# Substitutions in a nanobody against a bacterial SET domain methyltransferase

The target was a bacterial SET domain-containing protein-lysine N-methyltransferase.

Target sequence: MLLVKTKIGLSKLHGIGLFADQFIPKGTKIWEFTPGIDLKFGESELVSMPETIRNFIKGYSYQNNKTKKYILCVDNARFFNHSDQANTEDAENGTSEGATISSVDINLGEELTWNYRLGDASWTERKFLQEL

Starting nanobody sequence: QVQLVESGGGMVQPGGSLRLSCAASGFTFSNYDMSWVRRAPGKGPEWVSYIFAFENTTLYADSVKGRFTISRDNAKNTLYLQMNSLKPEDTALYYCARTGPREKDRSYWGQGTQVTVSS

The two are predicted to dock like this:
């Protein structure tokens, strides 16, 4: 779950973003997997679910690189957007799901971003097409 | 296959109103979050409104709050944008989008409908 004050809003990057609702000093733990609250699913488990539920879980989850489990954040942490120059990074916390820390000082109102290329095994790079 | 068809654009004076519609087909509309995205001349895309599939929640860009209202009719597979108190700065090509909840998901866009606000 998120360990700092945040809010959601429309992102300049994509759809909904997650924003700092406080100053966050570099090295602050922003998020960690919270057993009994946050959820994880195997691929076979998802395939057996109704389509509506499977689409919700896969849409909002990330796939852990080590375990290949789909991790569903129960709170607004599911709205982390991607940046190649993210202001957060992965950290150890004694679990396979780990934690997320700030890699820089983050001001009030800044969008919190995570590098999906490094942390999400289900990541497929998408080019945004400007002309449709 | 996913199809999104926008309509309701046009020319309007400052302070006027327009209602955009988006007809959706080729997917279970009620299962997906939807957005309106606009592109002004020479600018990149701007998400202006977002509506959740499974929650009674809507979000707006600060530039349109209090003036624009997003809504959906799941029985008709239709997304709406009511635009009031239009300003010249609202001039853009407006796209209906099935926006993935995260950037990793494929987003689908319509062809867009032009909104022009000029005196």
């Amino acid at each position: 779950m998120l360990l700092v004050k945040t809010k959601i809003g429309l992102s300049k990057l994509h759809g909904i973003g997650l924003f700092a609702d406080q100053f966050i000093p570099k090295g602050t733990k922003i998020w960690e997997f919270t057993p009994g609250i946050d959820l994880k699913f195997g691929e076979s488990e998802l395939v057996s679910m109704p389509e509506t539920i499977r689409n919700f879980i896969k849409g909002y989850s990330y796939q852990n690189n080590k375990t290949k489990k789909y991790i569903l954040c129960v709170d607004n942490a599911r709205f982390f957007n991607h940046s190649d120059q993210a202001n957060t990074e992965d950290a150890e916390n004694g679990t396979s799901e780990g934690a997320t820390i700030s890699s820089v000082d983050i001001n009030l109102g800044e969008e919190l971003t995570w590098n999906y290329r490094l942390g999400d095994a289900s990541w497929t790079e998408r080019k945004f097409l400007q002309e449709l | 296959q996913v199809q999104l068809v926008e309509s309701g654009g046009g020319m309007v004076q400052p302070g006027g109103s327009l209602r955009l519609s988006c007809a959706a087909s080729g997917f279970t509309f009620s299962n997906y979050d939807m957005s309106w995205v606009r592109r002004a001349p020479g600018k990149g895309p701007e998400w202006v409104s977002y509506i959740f599939a499974f929650e009674n929640t809507t979000l707006y860009a600060d530039s349109v709050k209090g003036r624009f209202t997003i809504s959906r009719d799941n029985a008709k597979n239709t997304l709406y944008l009511q635009m009031n108190s239009l300003k010249p700065e609202d001039t853009a090509l407006y796209y209906c989008a099935r926006t993935g909840p995260r950037e990793k998901d494929r987003s689908y866009w319509g062809q867009g409908t032009q909104v022009t606000v000029s005196s």

All structures and outcomes here were computed, so each verdict reflects a prediction about the interface and not a laboratory measurement.

The first variant made the substitution G100->F in the nanobody's CDR3 loop, where the glycine backbone had hydrogen bonded to target H14. Predicted affinity increased, and this became the working design. F100 gave up that bond and lay against target G59 and Y60, probably covering surface that glycine could not reach.

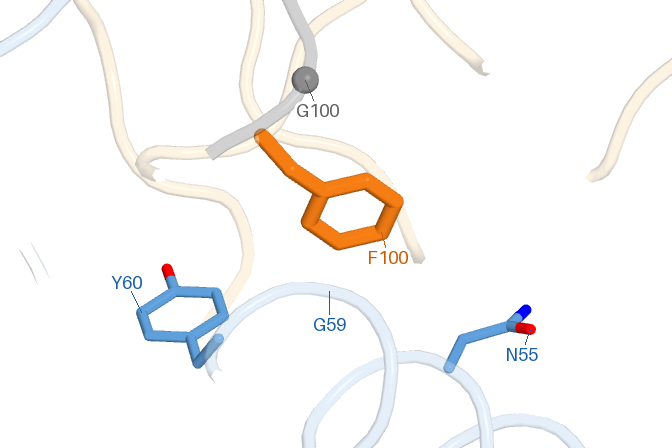
G100->F near target N55, G59 and Y60, with the old side chain in gray, the new one in orange and target residues in blue. Throughout, dashed lines are the polar contacts of just the one model drawn; the description keeps to bonds found in a majority of the models.

K104->P replaced a CDR3 lysine that formed a salt bridge with target D120 and hydrogen bonds with S122 and the S61 backbone. Predicted affinity decreased, so the lysine stayed. Proline touched target H14 instead, which apparently did not repay the lost polar bonds in this version of the loop.

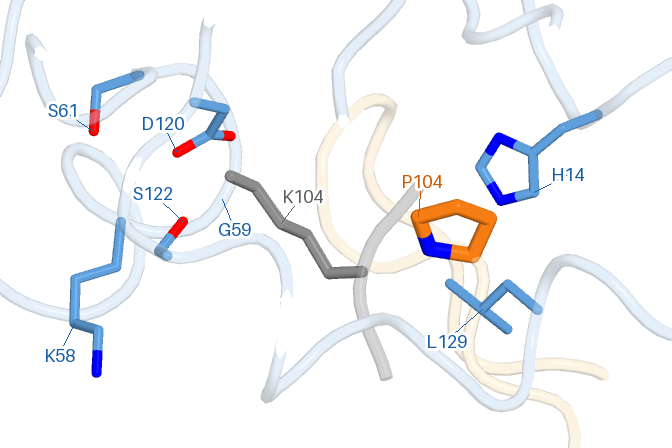
K104->P with target H14, S61, D120 and S122.

E103->D + K104->P paired the same proline with a shorter acid at position 103, where glutamate had rested against target H14 and R126. The pair lowered predicted affinity and was dropped. D103 found no stable partner, and P104 only grazed target T124 and K127, suggesting that the loop had surrendered its contacts for little return.

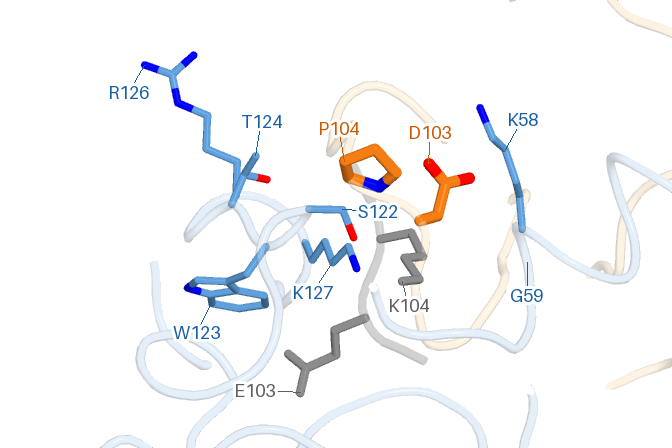
E103->D + K104->P with target S122, T124, R126 and K127.

L59->Y + S107->E changed a CDR2 leucine lying against target L10 and I16, and a CDR3 serine at the fringe of target H14. Predicted affinity was essentially unchanged, and neither was kept. Y59 extended its reach to target I8 and G9, while E107 hydrogen bonded to H14 and met F128. Why these added contacts brought no gain was unclear.

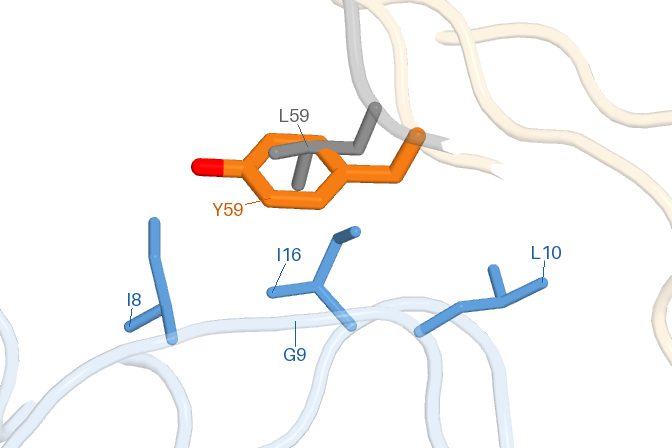
L59->Y with target I8, G9, L10 and I16.

N31->D + F52->I altered a CDR1 asparagine hydrogen bonded to target T52 and a CDR2 phenylalanine touching target I16 and F79. Predicted affinity increased, and both entered the working design. D31 hydrogen bonded to T52 and N55 on a target helix, despite the like charge of E51 nearby, while I52 retained only the I16 contact. The added bond may have helped, but neither substitution was tested alone.

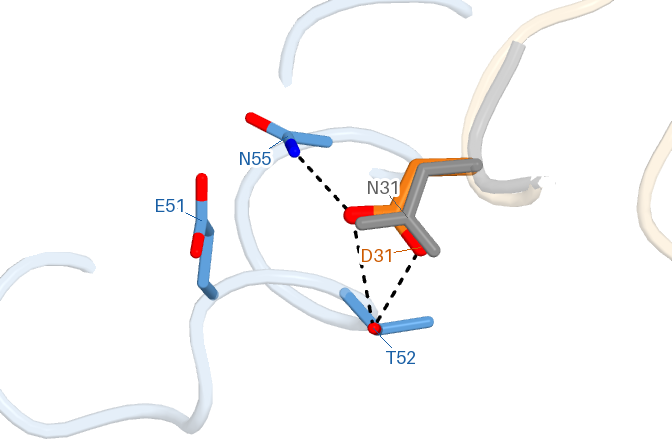
N31->D with target E51, T52 and N55.

In F100->T + S107->I, the outgoing phenylalanine had covered target N55, G59 and Y60, and the serine had touched target F128. The variant was set aside after a decrease in predicted affinity. T100 regained the backbone bond to target H14 but kept only G59 from the ring's footprint, and I107 met H14 and F128. Losing the ring was a plausible cause.

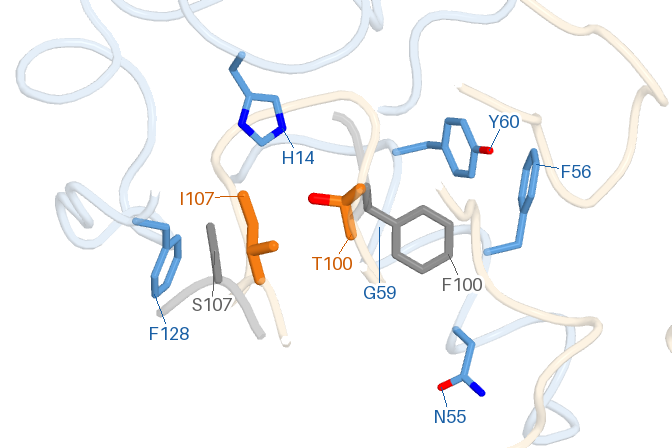
F100->T + S107->I with target H14, N55, G59, Y60 and F128.

E103->P + K104->P put consecutive prolines into CDR3. By now the glutamate only brushed target G59 and R126, whereas the lysine still held its salt bridge to target D120 and contacted S61 and S122 through T124. Predicted affinity increased, and both prolines were carried forward. P103 nestled against target H14, F128 and L129, P104 met K58, and the backbone of binder R102 bonded to target R126. Since P104 had been unfavorable beside glutamate or aspartate, P103 probably made the difference through nonpolar contact and a stiffer loop, although positions 31 and 52 had also changed since then.

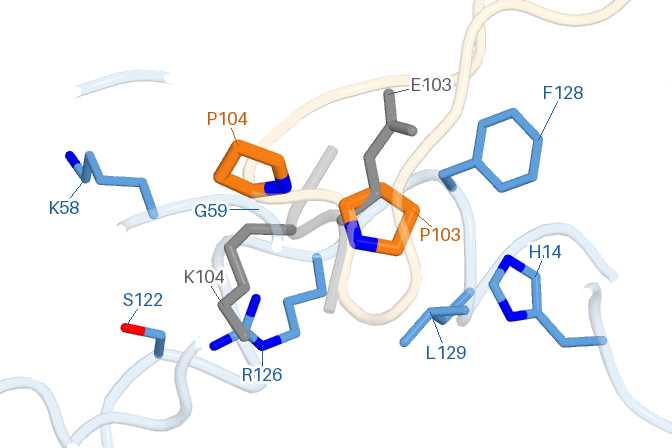
E103->P + K104->P with target H14, K58, F128 and L129.

T28->Y + Y32->Q changed CDR1 residues that made only glancing contact with target E51 and N55, respectively. Predicted affinity decreased sharply, and the working design stood. The nanobody shifted on the target, with Y28 against target T52 and Q32 just reaching Y60. Binder D31 lost its hydrogen bonds, so the shift may have cost more than the new contacts supplied.

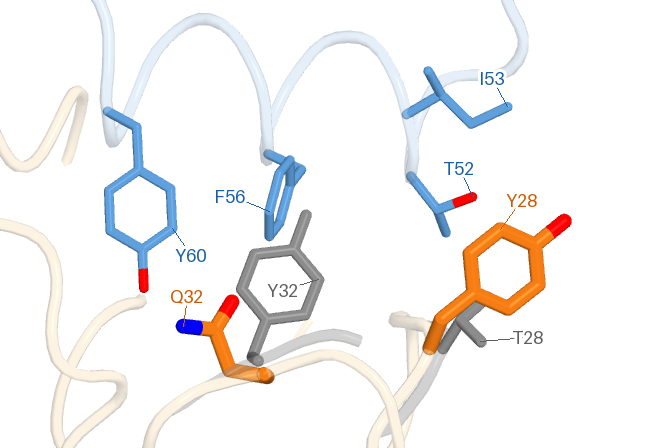
T28->Y + Y32->Q with target T52, I53, F56 and Y60, the old binder overlaid on the new pose.

P103->N + S107->P removed the proline touching target H14, F128 and L129 and the serine beside F128. This reduced predicted affinity, and neither was retained. N103 made only faint contacts, P107 met target K127, and binder W109 lost its hold on F128. A looser fit around that hydrophobic residue was the likely cost.

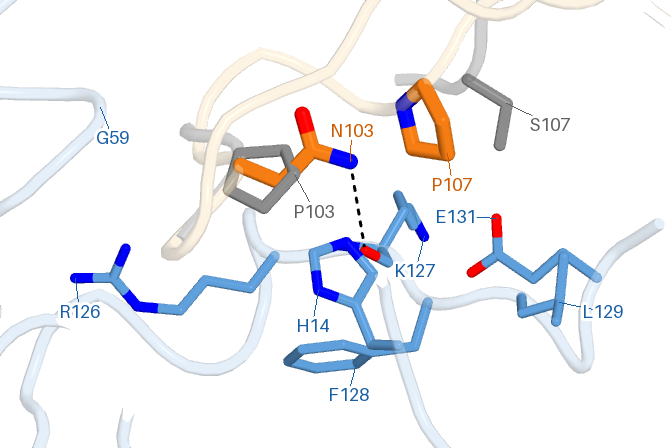
P103->N + S107->P with target H14, K127, F128 and L129.

D31->N + F100->Y reverted the aspartate bonded to target T52 and N55 and added a hydroxyl to the ring covering N55, G59 and Y60. A large decrease in predicted affinity ruled the pair out. N31 lost the bond to N55, though binder Y32 gained one, and Y100 kept the same neighbors. The contacts did not explain so large a drop.

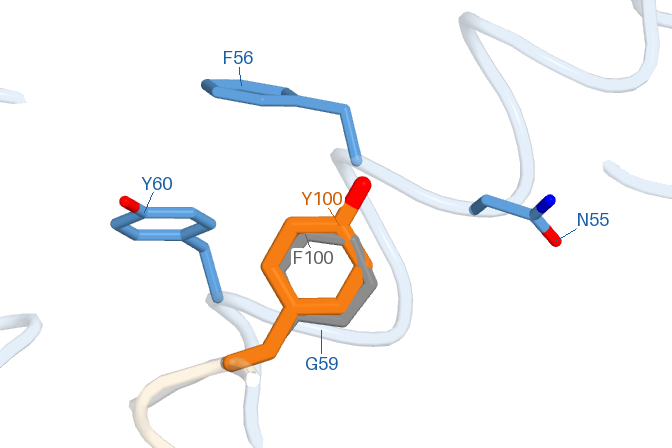
F100->Y with target N55, F56, G59 and Y60.

Y50->F + L59->F changed two CDR2 residues, the tyrosine against target G15 and I16 and the leucine along target I8, G9, L10 and I16. Predicted affinity fell steeply, and both were discarded. The phenylalanines kept those partners, but binder D33, I52 and F100 lost contact with target Y60, I16 and N55, respectively. A subtle change in seating might have been responsible. Bulk at position 59 alone seemed an unlikely cause, given the earlier tolerance of tyrosine.

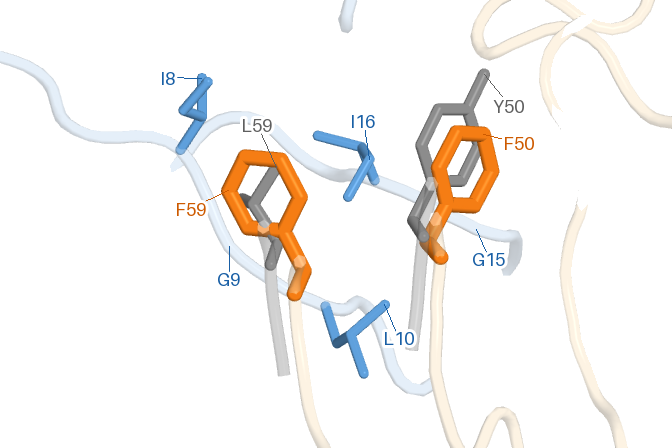
Y50->F + L59->F with target I8, G9, L10, G15 and I16.

P104->K + D105->N restored lysine where proline touched target K58, and neutralized a CDR3 aspartate that skimmed target E125 through F128. Predicted affinity decreased greatly, leaving the working design as it was. The lysine did not recover its salt bridge, N105 hardly reached target R126, and binder R102 and P103 lost their links to target R126 and L129. Lysine's earlier value seemed to depend on the surrounding loop, though N105 may have shared the blame.

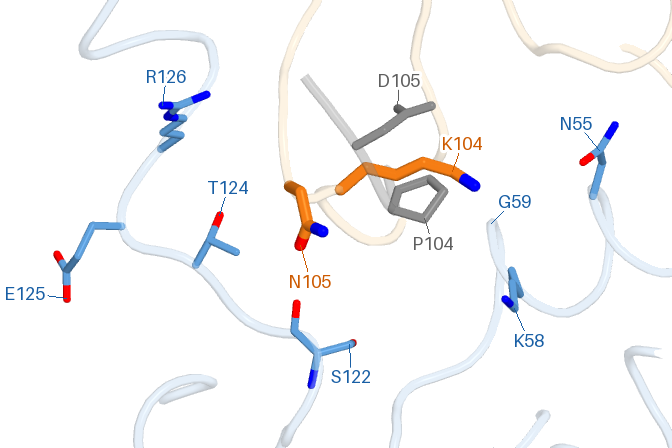
P104->K + D105->N with target K58, T124, E125 and R126.

P101->V + D105->F replaced a CDR3 proline seated against target Y60 and F79, along with the same loosely engaged aspartate. The result was a much lower predicted affinity, and the pair was dropped. V101 kept both partners and added a backbone bond to target H14, while F105 found little to touch. Binder R102 lost its bond to the target A77 backbone. A more flexible loop or an exposed phenylalanine could each have hurt.

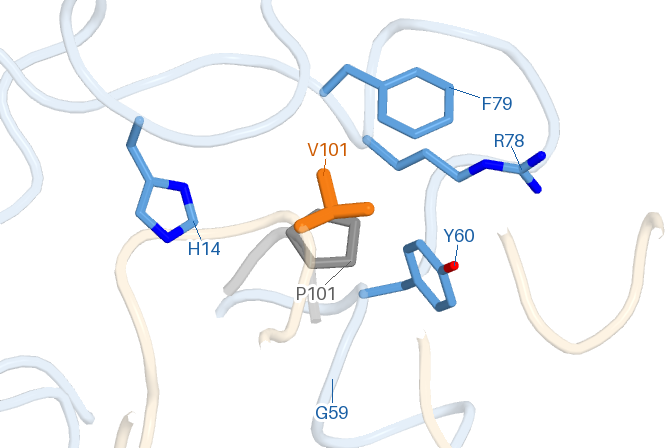
P101->V with target H14, Y60 and F79.

F100->H put a smaller, more polar ring where phenylalanine covered target N55, G59 and Y60. On its own, it caused a large decrease in predicted affinity, so phenylalanine stayed. H100 touched only G59, binder P103 lost target H14 and L129, and binder R102 lost its bond to R126. This suggested that F100 both covered its own patch and helped position the rest of CDR3.

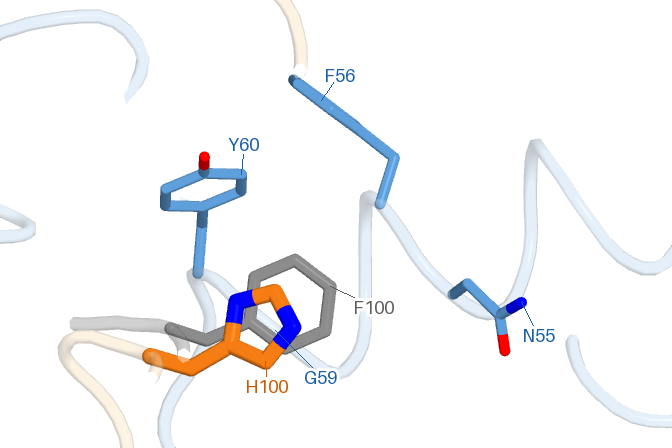
F100->H with target N55, F56, G59 and Y60.

D33->W + P103->Y placed large aromatics at a CDR1 aspartate hydrogen bonded to target Y60 and at the proline against target H14, F128 and L129. Predicted affinity decreased sharply, and the variant was not kept. The nanobody could not be placed reliably on the target, so no contacts could be interpreted. Crowding was one possible cause.

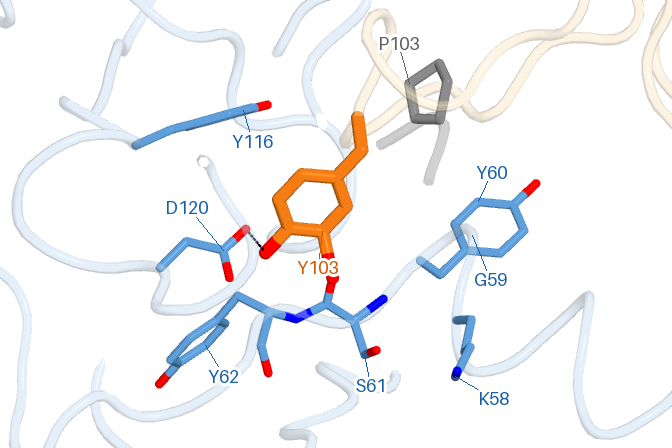
P103->Y with target K58, Y60, Y62, Y116 and D120.

The best design overall carried N31->D + F52->I + G100->F + E103->P + K104->P. Its predicted affinity was far higher than that of the starting nanobody, and its interface was modelled with confidence.

Final nanobody sequence: QVQLVESGGGMVQPGGSLRLSCAASGFTFSDYDMSWVRRAPGKGPEWVSYIIAFENTTLYADSVKGRFTISRDNAKNTLYLQMNSLKPEDTALYYCARTFPRPPDRSYWGQGTQVTVSS

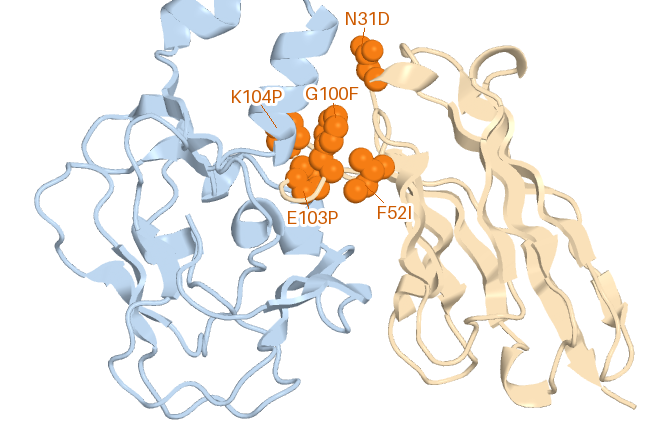
The whole final complex, with the target in pale blue, the binder in pale orange and side chains that differ from the start as orange spheres.

Against this target, the predictions favored a proline-rich CDR3 with phenylalanine at position 100 covering target N55, G59 and Y60, the only gain traced to a single substitution. In that loop, P101 met target Y60 and F79, P103 met H14, F128 and L129, and R102 hydrogen bonded to G59, A77, Y116 and R126. Proline at position 104 was favored only alongside P103.

Outside CDR3, the favored design had small acidic side chains at positions 31 and 33, bonding to target T52, N55 and Y60. Binder Y50, I52 and L59 provided hydrophobic cover around target I16 and the I8 to L10 strand. Binder W47, F54 and W109 added aromatic contacts, and E55 formed a salt bridge with target R78, though these, like R102, were never varied.

The predictions argued against glycine or histidine at binder position 100. With less certainty, because the substitutions came in pairs, they also disfavored threonine or tyrosine there, removing the CDR3 prolines, replacing D105, adding large aromatics at positions 28 or 33, and putting phenylalanine at both 50 and 59.